Fitting a minibinder to a PaaI family thioesterase

The surface this binder covers is a stretch of beta strands and neighboring loops on a PaaI family thioesterase from a Euryarchaeota archaeon. Valines and threonines line the strands, with charged side chains around them. An 87-residue minibinder meets this patch with its first and third helices.

Target sequence: MASPPGPLALENDPRNPCIGCGPDHPTGLRLAFRREGDIVTTTFVASGRFQGWPERLHSGILYLAMLETANWTVYGLRGRVGVPVRTGALDAKRWIATGETLVLRGRLTSSAVDSAKAEIEAADEQGNVVAMLERDYEFLGRDAFLKRMGYETVPAALADALPE

Starting binder: SARLQAEIRGLKALREIKKQFQKDIDDVAESGNDPALKARLMEKVRAFLAKQGFGKKDEILQDQLADMFQQEGVKLSDQEIRDLLKN

Structure prediction before any mutation:
């Protein structure tokens, strides 16, 4: 099987409105992703602007970052936009202090013609895994995808990622 | 592994950069990336990284720096990121 297309480019539209990965989002995470072999990675900074309890990263923000990593893992390794069909619980092993930096890594634990499963780890500055997340995806044809999402036409940002 | 150790070393550097220069980072972002403020931040970060022994061979740190600054709202080009590690 050939390597997934273009994840080294992991291109993102600057106008992308996503709170997780929109590169010019005024208040979002602005995560950017790279593929290195069979792993998709990003560096996530637990900024104080995302605190929940004082000086602690809001766990919902950690979850958001890991969900984005899961989506980009599937897209980056399979070259297709996956539709999530099951999202696991966030297995958070400790509180993250604001100011900490995490490495988020995603890999596929299963990959089939019409489906994939991803596992995401967050590791701290000492290399300890501090959170885990699983997510399962299906790959749909264009018409089924549009119907599932309620789109009338393919959004410009997804034109190259959707199969016919 | 050597890759994991390089990654950890880089993450520790990022934490120190934020610890020492968070106000400078915030000032650049809040100003809409004023060139003078950005240049001042870059020189402080470059000097810190040079003192810590980082240089142009530290490609993992290059990626980590790019990610951090984008997330903080500091816009640095690929060349500007490389300039932080010119040793």
């Amino acid at each position: 099987m050939a390597s997934p297309p273009g994840p080294l480019a992991l291109e993102n539209d600057p106008r992308n409105p996503c709170i997780g990965c929109g590169p010019d989002h005024p208040t979002g995470l602005r995560l950017a992703f790279r593929r290195e072999g069979d792993i998709v990675t990003t560096t996530f900074v637990a900024s104080g602007r995302f605190q929940g309890w004082p000086e602690r990263l809001h766990s919902g923000i950690l979850y958001l970052a890991m969900l984005e990593t899961a989506n980009w893992t599937v897209y980056g390794l399979r070259g297709r936009v996956g539709v999530p069909v099951r999202t696991g619980a966030l297995d958070a092993k400790r509180w993250i202090a604001t100011g900490e930096t995490l490495v988020l890594r995603g890999r596929l634990t299963s990959s089939a013609v019409d489906s994939a499963k991803a596992e995401i780890e967050a590791a701290d500055e000492q290399g300890n895994v501090v959170a885990m997340l699983e997510r399962d995806y299906e790959f749909l044809g264009r018409d089924a995808f549009l119907k599932r999402m309620g789109y009338e036409t393919v959004p410009a940002a997804l034109a190259d990622a959707l199969p016919e | 592994s050597a890759r994991l150790q390089a990654e950890i070393r880089g993450l520790k550097a990022l934490r120190e950069i934020k610890k020492q220069f968070q106000k400078d980072i915030d000032d650049v972002a809040e100003s809409g990336n004023d060139p003078a403020l950005k240049a001042r931040l870059m020189e402080k970060v470059r000097a810190f990284l040079a003192k810590q022994g980082f240089g142009k061979k530290d490609e993992i740190l290059q990626d980590q720096l790019a990610d951090m600054f984008q997330q903080e709202g500091v816009k640095l080009s690929d060349q500007e990121i490389r300039d932080l590690l010119k040793n």

Every structure and outcome here is a computer prediction, with nothing measured at the bench. Each variant mutates the best binder so far, called the incumbent.

The first variant is L11->H + R15->Y, both on helix 1. The binder's L11 rests against target residues T101, V103 and E125, while R15 forms a salt bridge with E125. Predicted affinity is far lower than the incumbent's. The binder no longer takes up a reliable position, so there are no new contacts to read. Losing either the hydrophobic contact or the charge pair could be responsible.

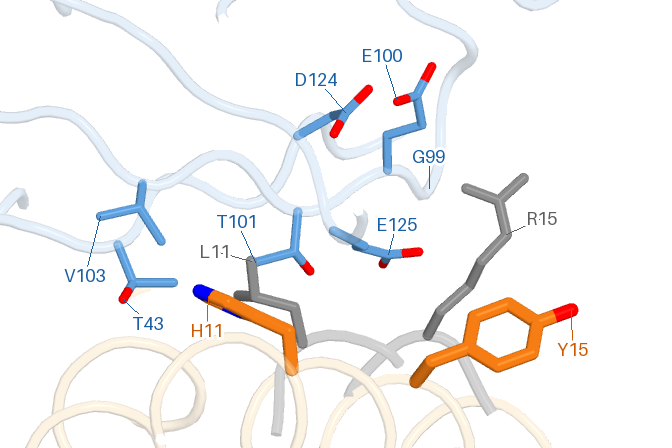
L11->H + R15->Y near target T101, V103 and E125, with old side chains gray, new ones orange and target residues blue. Here and below, any dashes link polar atoms that lie close in one sampled model; the text follows the consensus of the predictions, so the two can differ.

On helix 3 comes D67->Q + Q71->F. D67 pairs with the target's R34 and hydrogen bonds to the backbone of T43. Q71 bonds to the target backbone at T43 and V45, and through its own backbone to R30 and R49. Placed in the incumbent, the pair shifts modelled binding sharply for the worse. No dependable arrangement emerges, plausibly because those polar bonds help locate the helix.

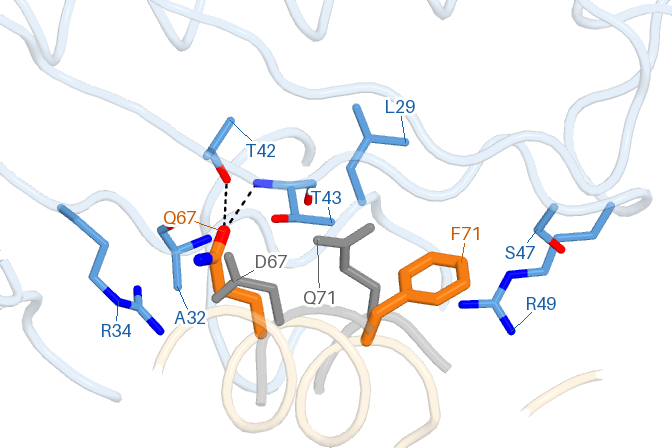
D67->Q + Q71->F near target R34, T43 and R49.

Q71->V changes only the glutamine that bonds to target T43 and V45. As far as predicted binding goes, it is detrimental. The binder's placement is again uncertain. Valine is short and has no hydrogen-bonding side chain, suggesting that glutamine's reach and amide matter here.

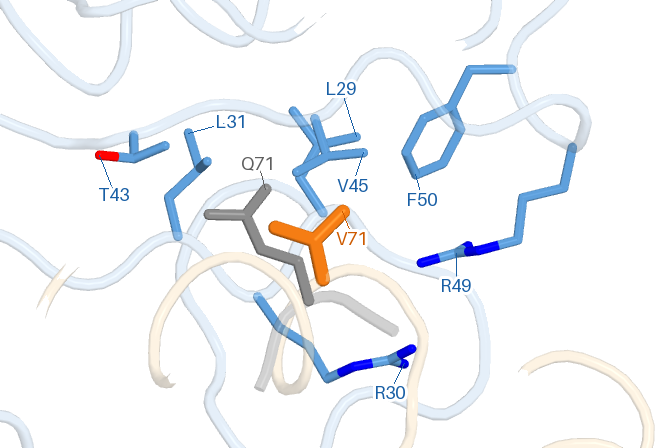
Q71->V near target T43, V45 and R49.

Next door, Q70->R replaces a residue whose hydrogen bonds with the target's R30 involve both backbones. Computed affinity is higher, and this variant becomes the incumbent. R70 keeps those bonds and also lies against target R30 and A32. Two arginines might be expected to repel, but the longer side chain's added contact seems to outweigh that.

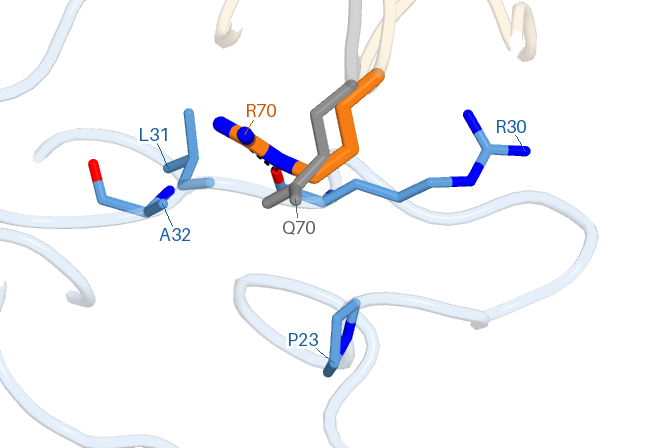
Q70->R near target R30 and A32.

L11->R puts a charge where leucine meets target T101, V103 and E125. In the incumbent, it moves predicted binding in a strongly unfavorable direction. The complex has no trustworthy geometry, probably because a long, charged side chain suits the nonpolar surface around V103 poorly.

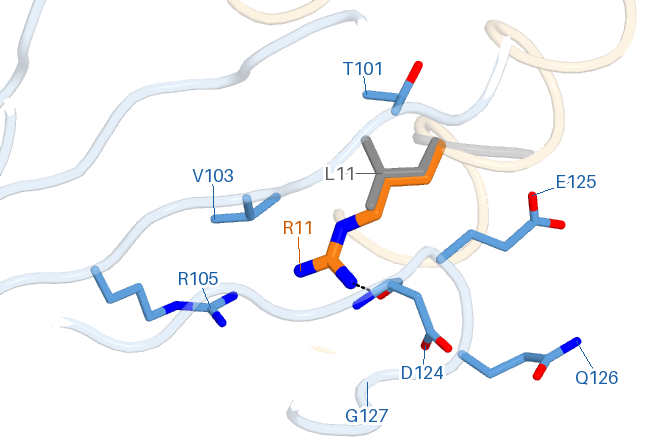
L11->R near target T101, V103 and E125.

R3->E + R15->H changes the arginines that form salt bridges with target E36 and E125, respectively. For modelled binding, the pair is highly detrimental. E3 makes no lasting contact, while H15 still touches E125, with a hydrogen bond replacing the salt bridge. These acidic target residues likely prefer positive partners, though the mutations' effects cannot be separated.

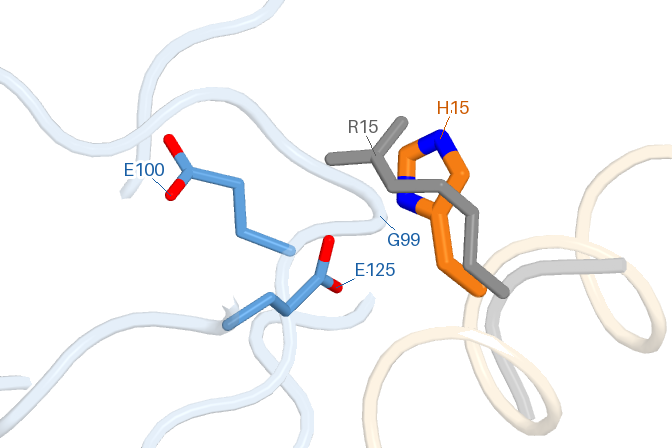
R15->H near target G99, E100 and E125.

L11->F offers target T101, V103 and E125 an aromatic ring in place of leucine. Predicted affinity is lower than the incumbent's. F11 keeps those neighbors and reaches T43, and the binder's K75 gains a salt bridge with target D24. However, binder residues R3, E7 and R15 lose close contacts, as though the bulkier ring nudges helix 1 out of place.

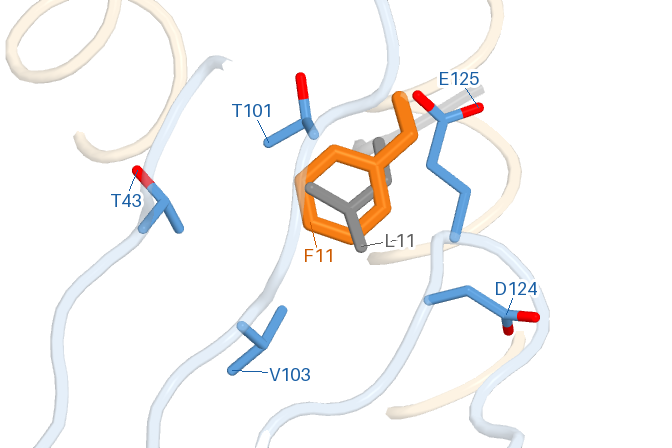
L11->F near target T43, T101 and V103.

K18->Y + D63->N spans both helices. K18 touches target V45 and hydrogen bonds to G99 and T101, while D63 has a salt bridge with R34. Together the mutations shift computed binding favorably, and both are carried forward. Y18 lies across target V45, S47 and G99 and bonds to the backbone of G48. N63 stays against R34 without the salt bridge. The ring's broader contact is a plausible explanation, but neither mutation is tested alone.

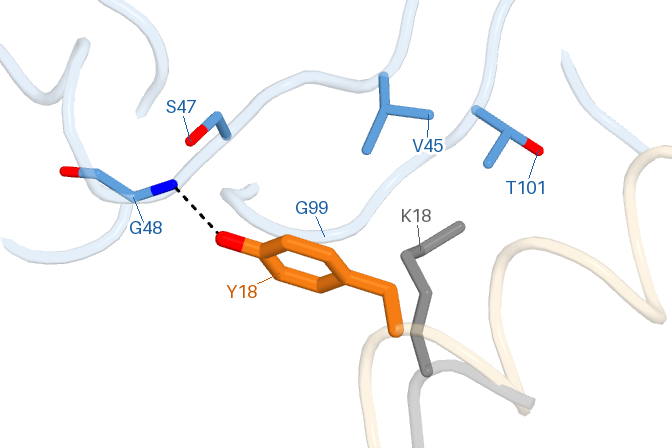
K18->Y near target V45, S47, G48 and G99.

L11->T + D67->S alters the leucine on target T101, V103 and E125 and the aspartate bonded to R34 and T43. Where binding is concerned, this is predicted to be very harmful. T11 loses V103 and a backbone hydrogen bond to T101. S67 touches T43 but gives up the salt bridge and hydrogen bonds. Both side chains may be too short, and contacts gained elsewhere do not compensate.

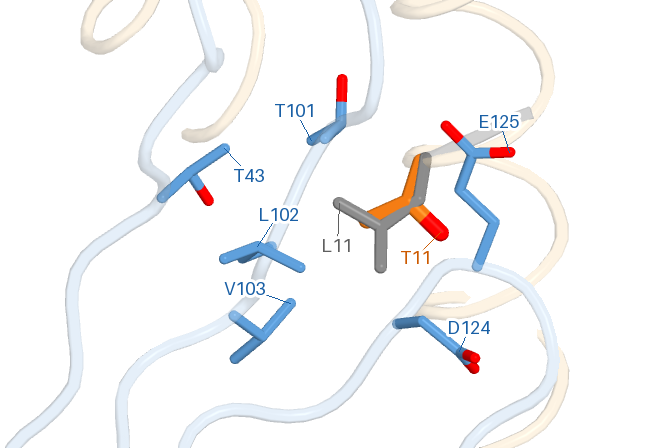
L11->T near target T101, V103 and E125.

In I8->M + Q64->M, the outgoing isoleucine touches target G127 and the glutamine touches T43. Modelled affinity is higher, making this the new incumbent. M8 extends along the target loop of E125, Q126 and G127, M64 remains on T43, and the binder's L11 adds contact with target L102. Flexible, nonpolar methionine may fit the surface more closely at either position or both.

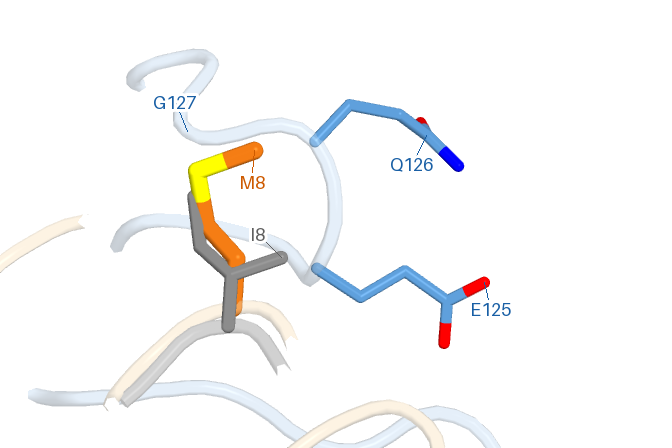
I8->M near target E125, Q126 and G127.

Y18->F removes the hydroxyl from the tyrosine that covers target V45, S47 and G99 and bonds to G48. It leaves predicted binding about where it was, so the incumbent keeps tyrosine. F18 covers the same residues without the hydrogen bond, which suggests that the hydroxyl is dispensable.

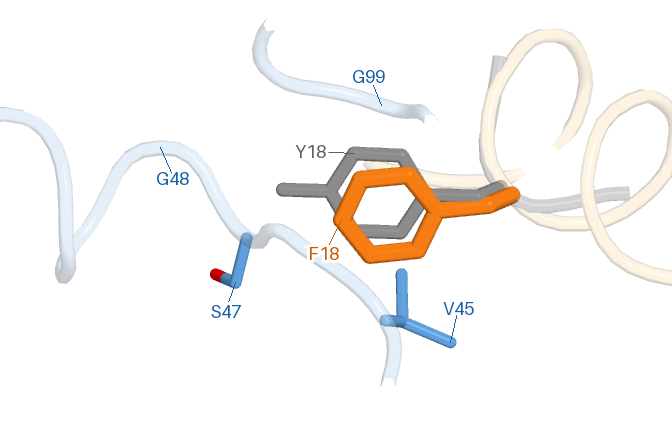
Y18->F near target V45, S47, G48 and G99.

E59->V + D67->V changes a glutamate that only grazes target G6 and P7, along with the aspartate that holds R34 and T43. In terms of expected binding, the combination is detrimental. V59 has no persistent partner, and V67 merely touches T43. Losing the aspartate's polar bonds is the likelier cause.

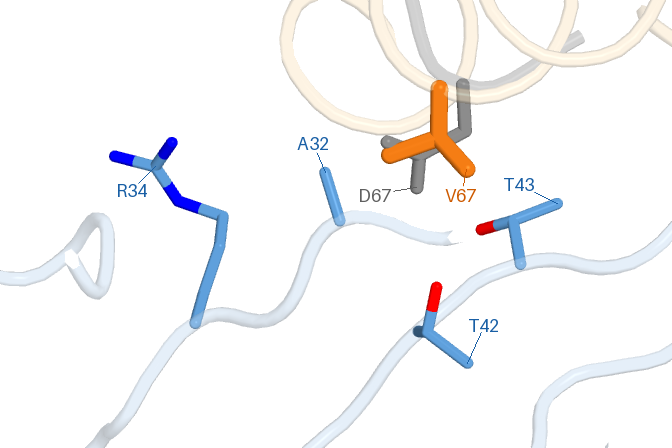
D67->V near target R34 and T43.

L4->D + D67->Y replaces that same aspartate and a leucine in faint contact with target R105. Computed affinity falls far below the incumbent's. D4 finds no stable contact, while Y67 spreads over target A32, R34, T42 and T43 without the old polar bonds. Wider contact apparently cannot replace them, although the new charge at position 4 may also hurt.

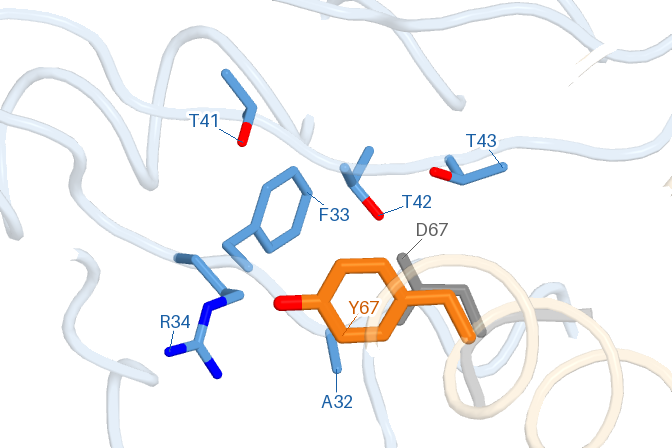
D67->Y near target A32, R34, T42 and T43.

E59->H + E72->W swaps the glutamate skimming target G6 and P7 and another that hydrogen bonds to S47. Introduced into the incumbent, they shift modelled binding unfavorably. H59 makes no regular contact and W72 just brushes target R30. The binder's Q71 gains a bond to T43 but loses its snug fit against F44 and V45, so a disturbance at this end of helix 3 may be the cost.

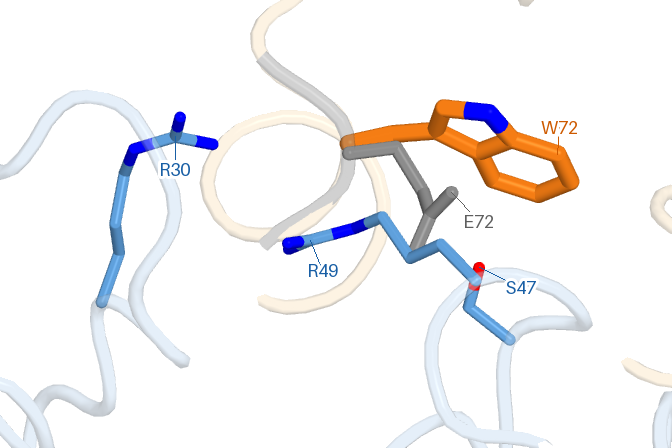
E72->W near target R30, S47 and R49.

D67->S + G73->D changes the aspartate bonded to target R34 and T43 and a loop glycine that scarcely reaches R30. For predicted binding, the pair is detrimental. D73 now leans on R30 and the binder's N63 hydrogen bonds to R34, but S67 retains only simple contact with T43. The gains seem too small to cover the missing salt bridge and hydrogen bonds.

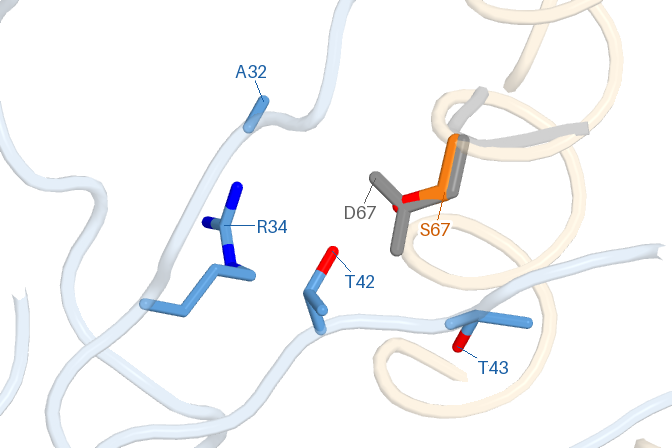
D67->S near target R34 and T43.

The best design overall carries I8->M + K18->Y + D63->N + Q64->M + Q70->R. It is predicted to bind far better than the starting binder, and its interface is modelled with confidence.

Final binder: SARLQAEMRGLKALREIYKQFQKDIDDVAESGNDPALKARLMEKVRAFLAKQGFGKKDEILQNMLADMFRQEGVKLSDQEIRDLLKN

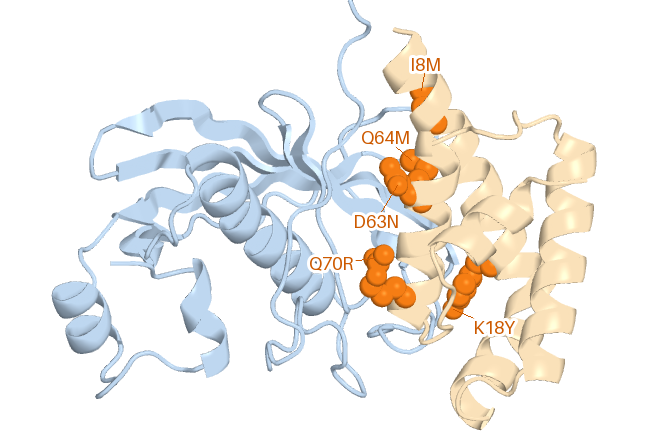
The whole final complex, with the target pale blue, the binder pale orange and side chains that differ from the start as orange spheres.

On binder helix 1, the predictions favor a medium-sized hydrophobic residue at position 11, against target T101 and V103. Leucine beats phenylalanine and arginine directly, and variants containing histidine or threonine also fare badly. Arginines at 3 and 15 suit target E36 and E125. Position 18 accepts either tyrosine or phenylalanine over V45, and methionine at 8 follows the loop from E125 to G127, though the gains at 8 and 18 each come with a second mutation.

On helix 3, the predictions favor arginine at 70 beside target R30 and A32, glutamine at 71 to bond with the strand backbone, and aspartate at 67 for R34 and T43. Every variant replacing D67 loses, although none changes it alone. Asparagine at 63 and methionine at 64 fit well, and glutamate at 72 is probably worth keeping. The moves to avoid are adding charge or bulk at 11, stripping the positive charges from 3 and 15, and trading the polar bonds at 67 and 71 for nonpolar contact.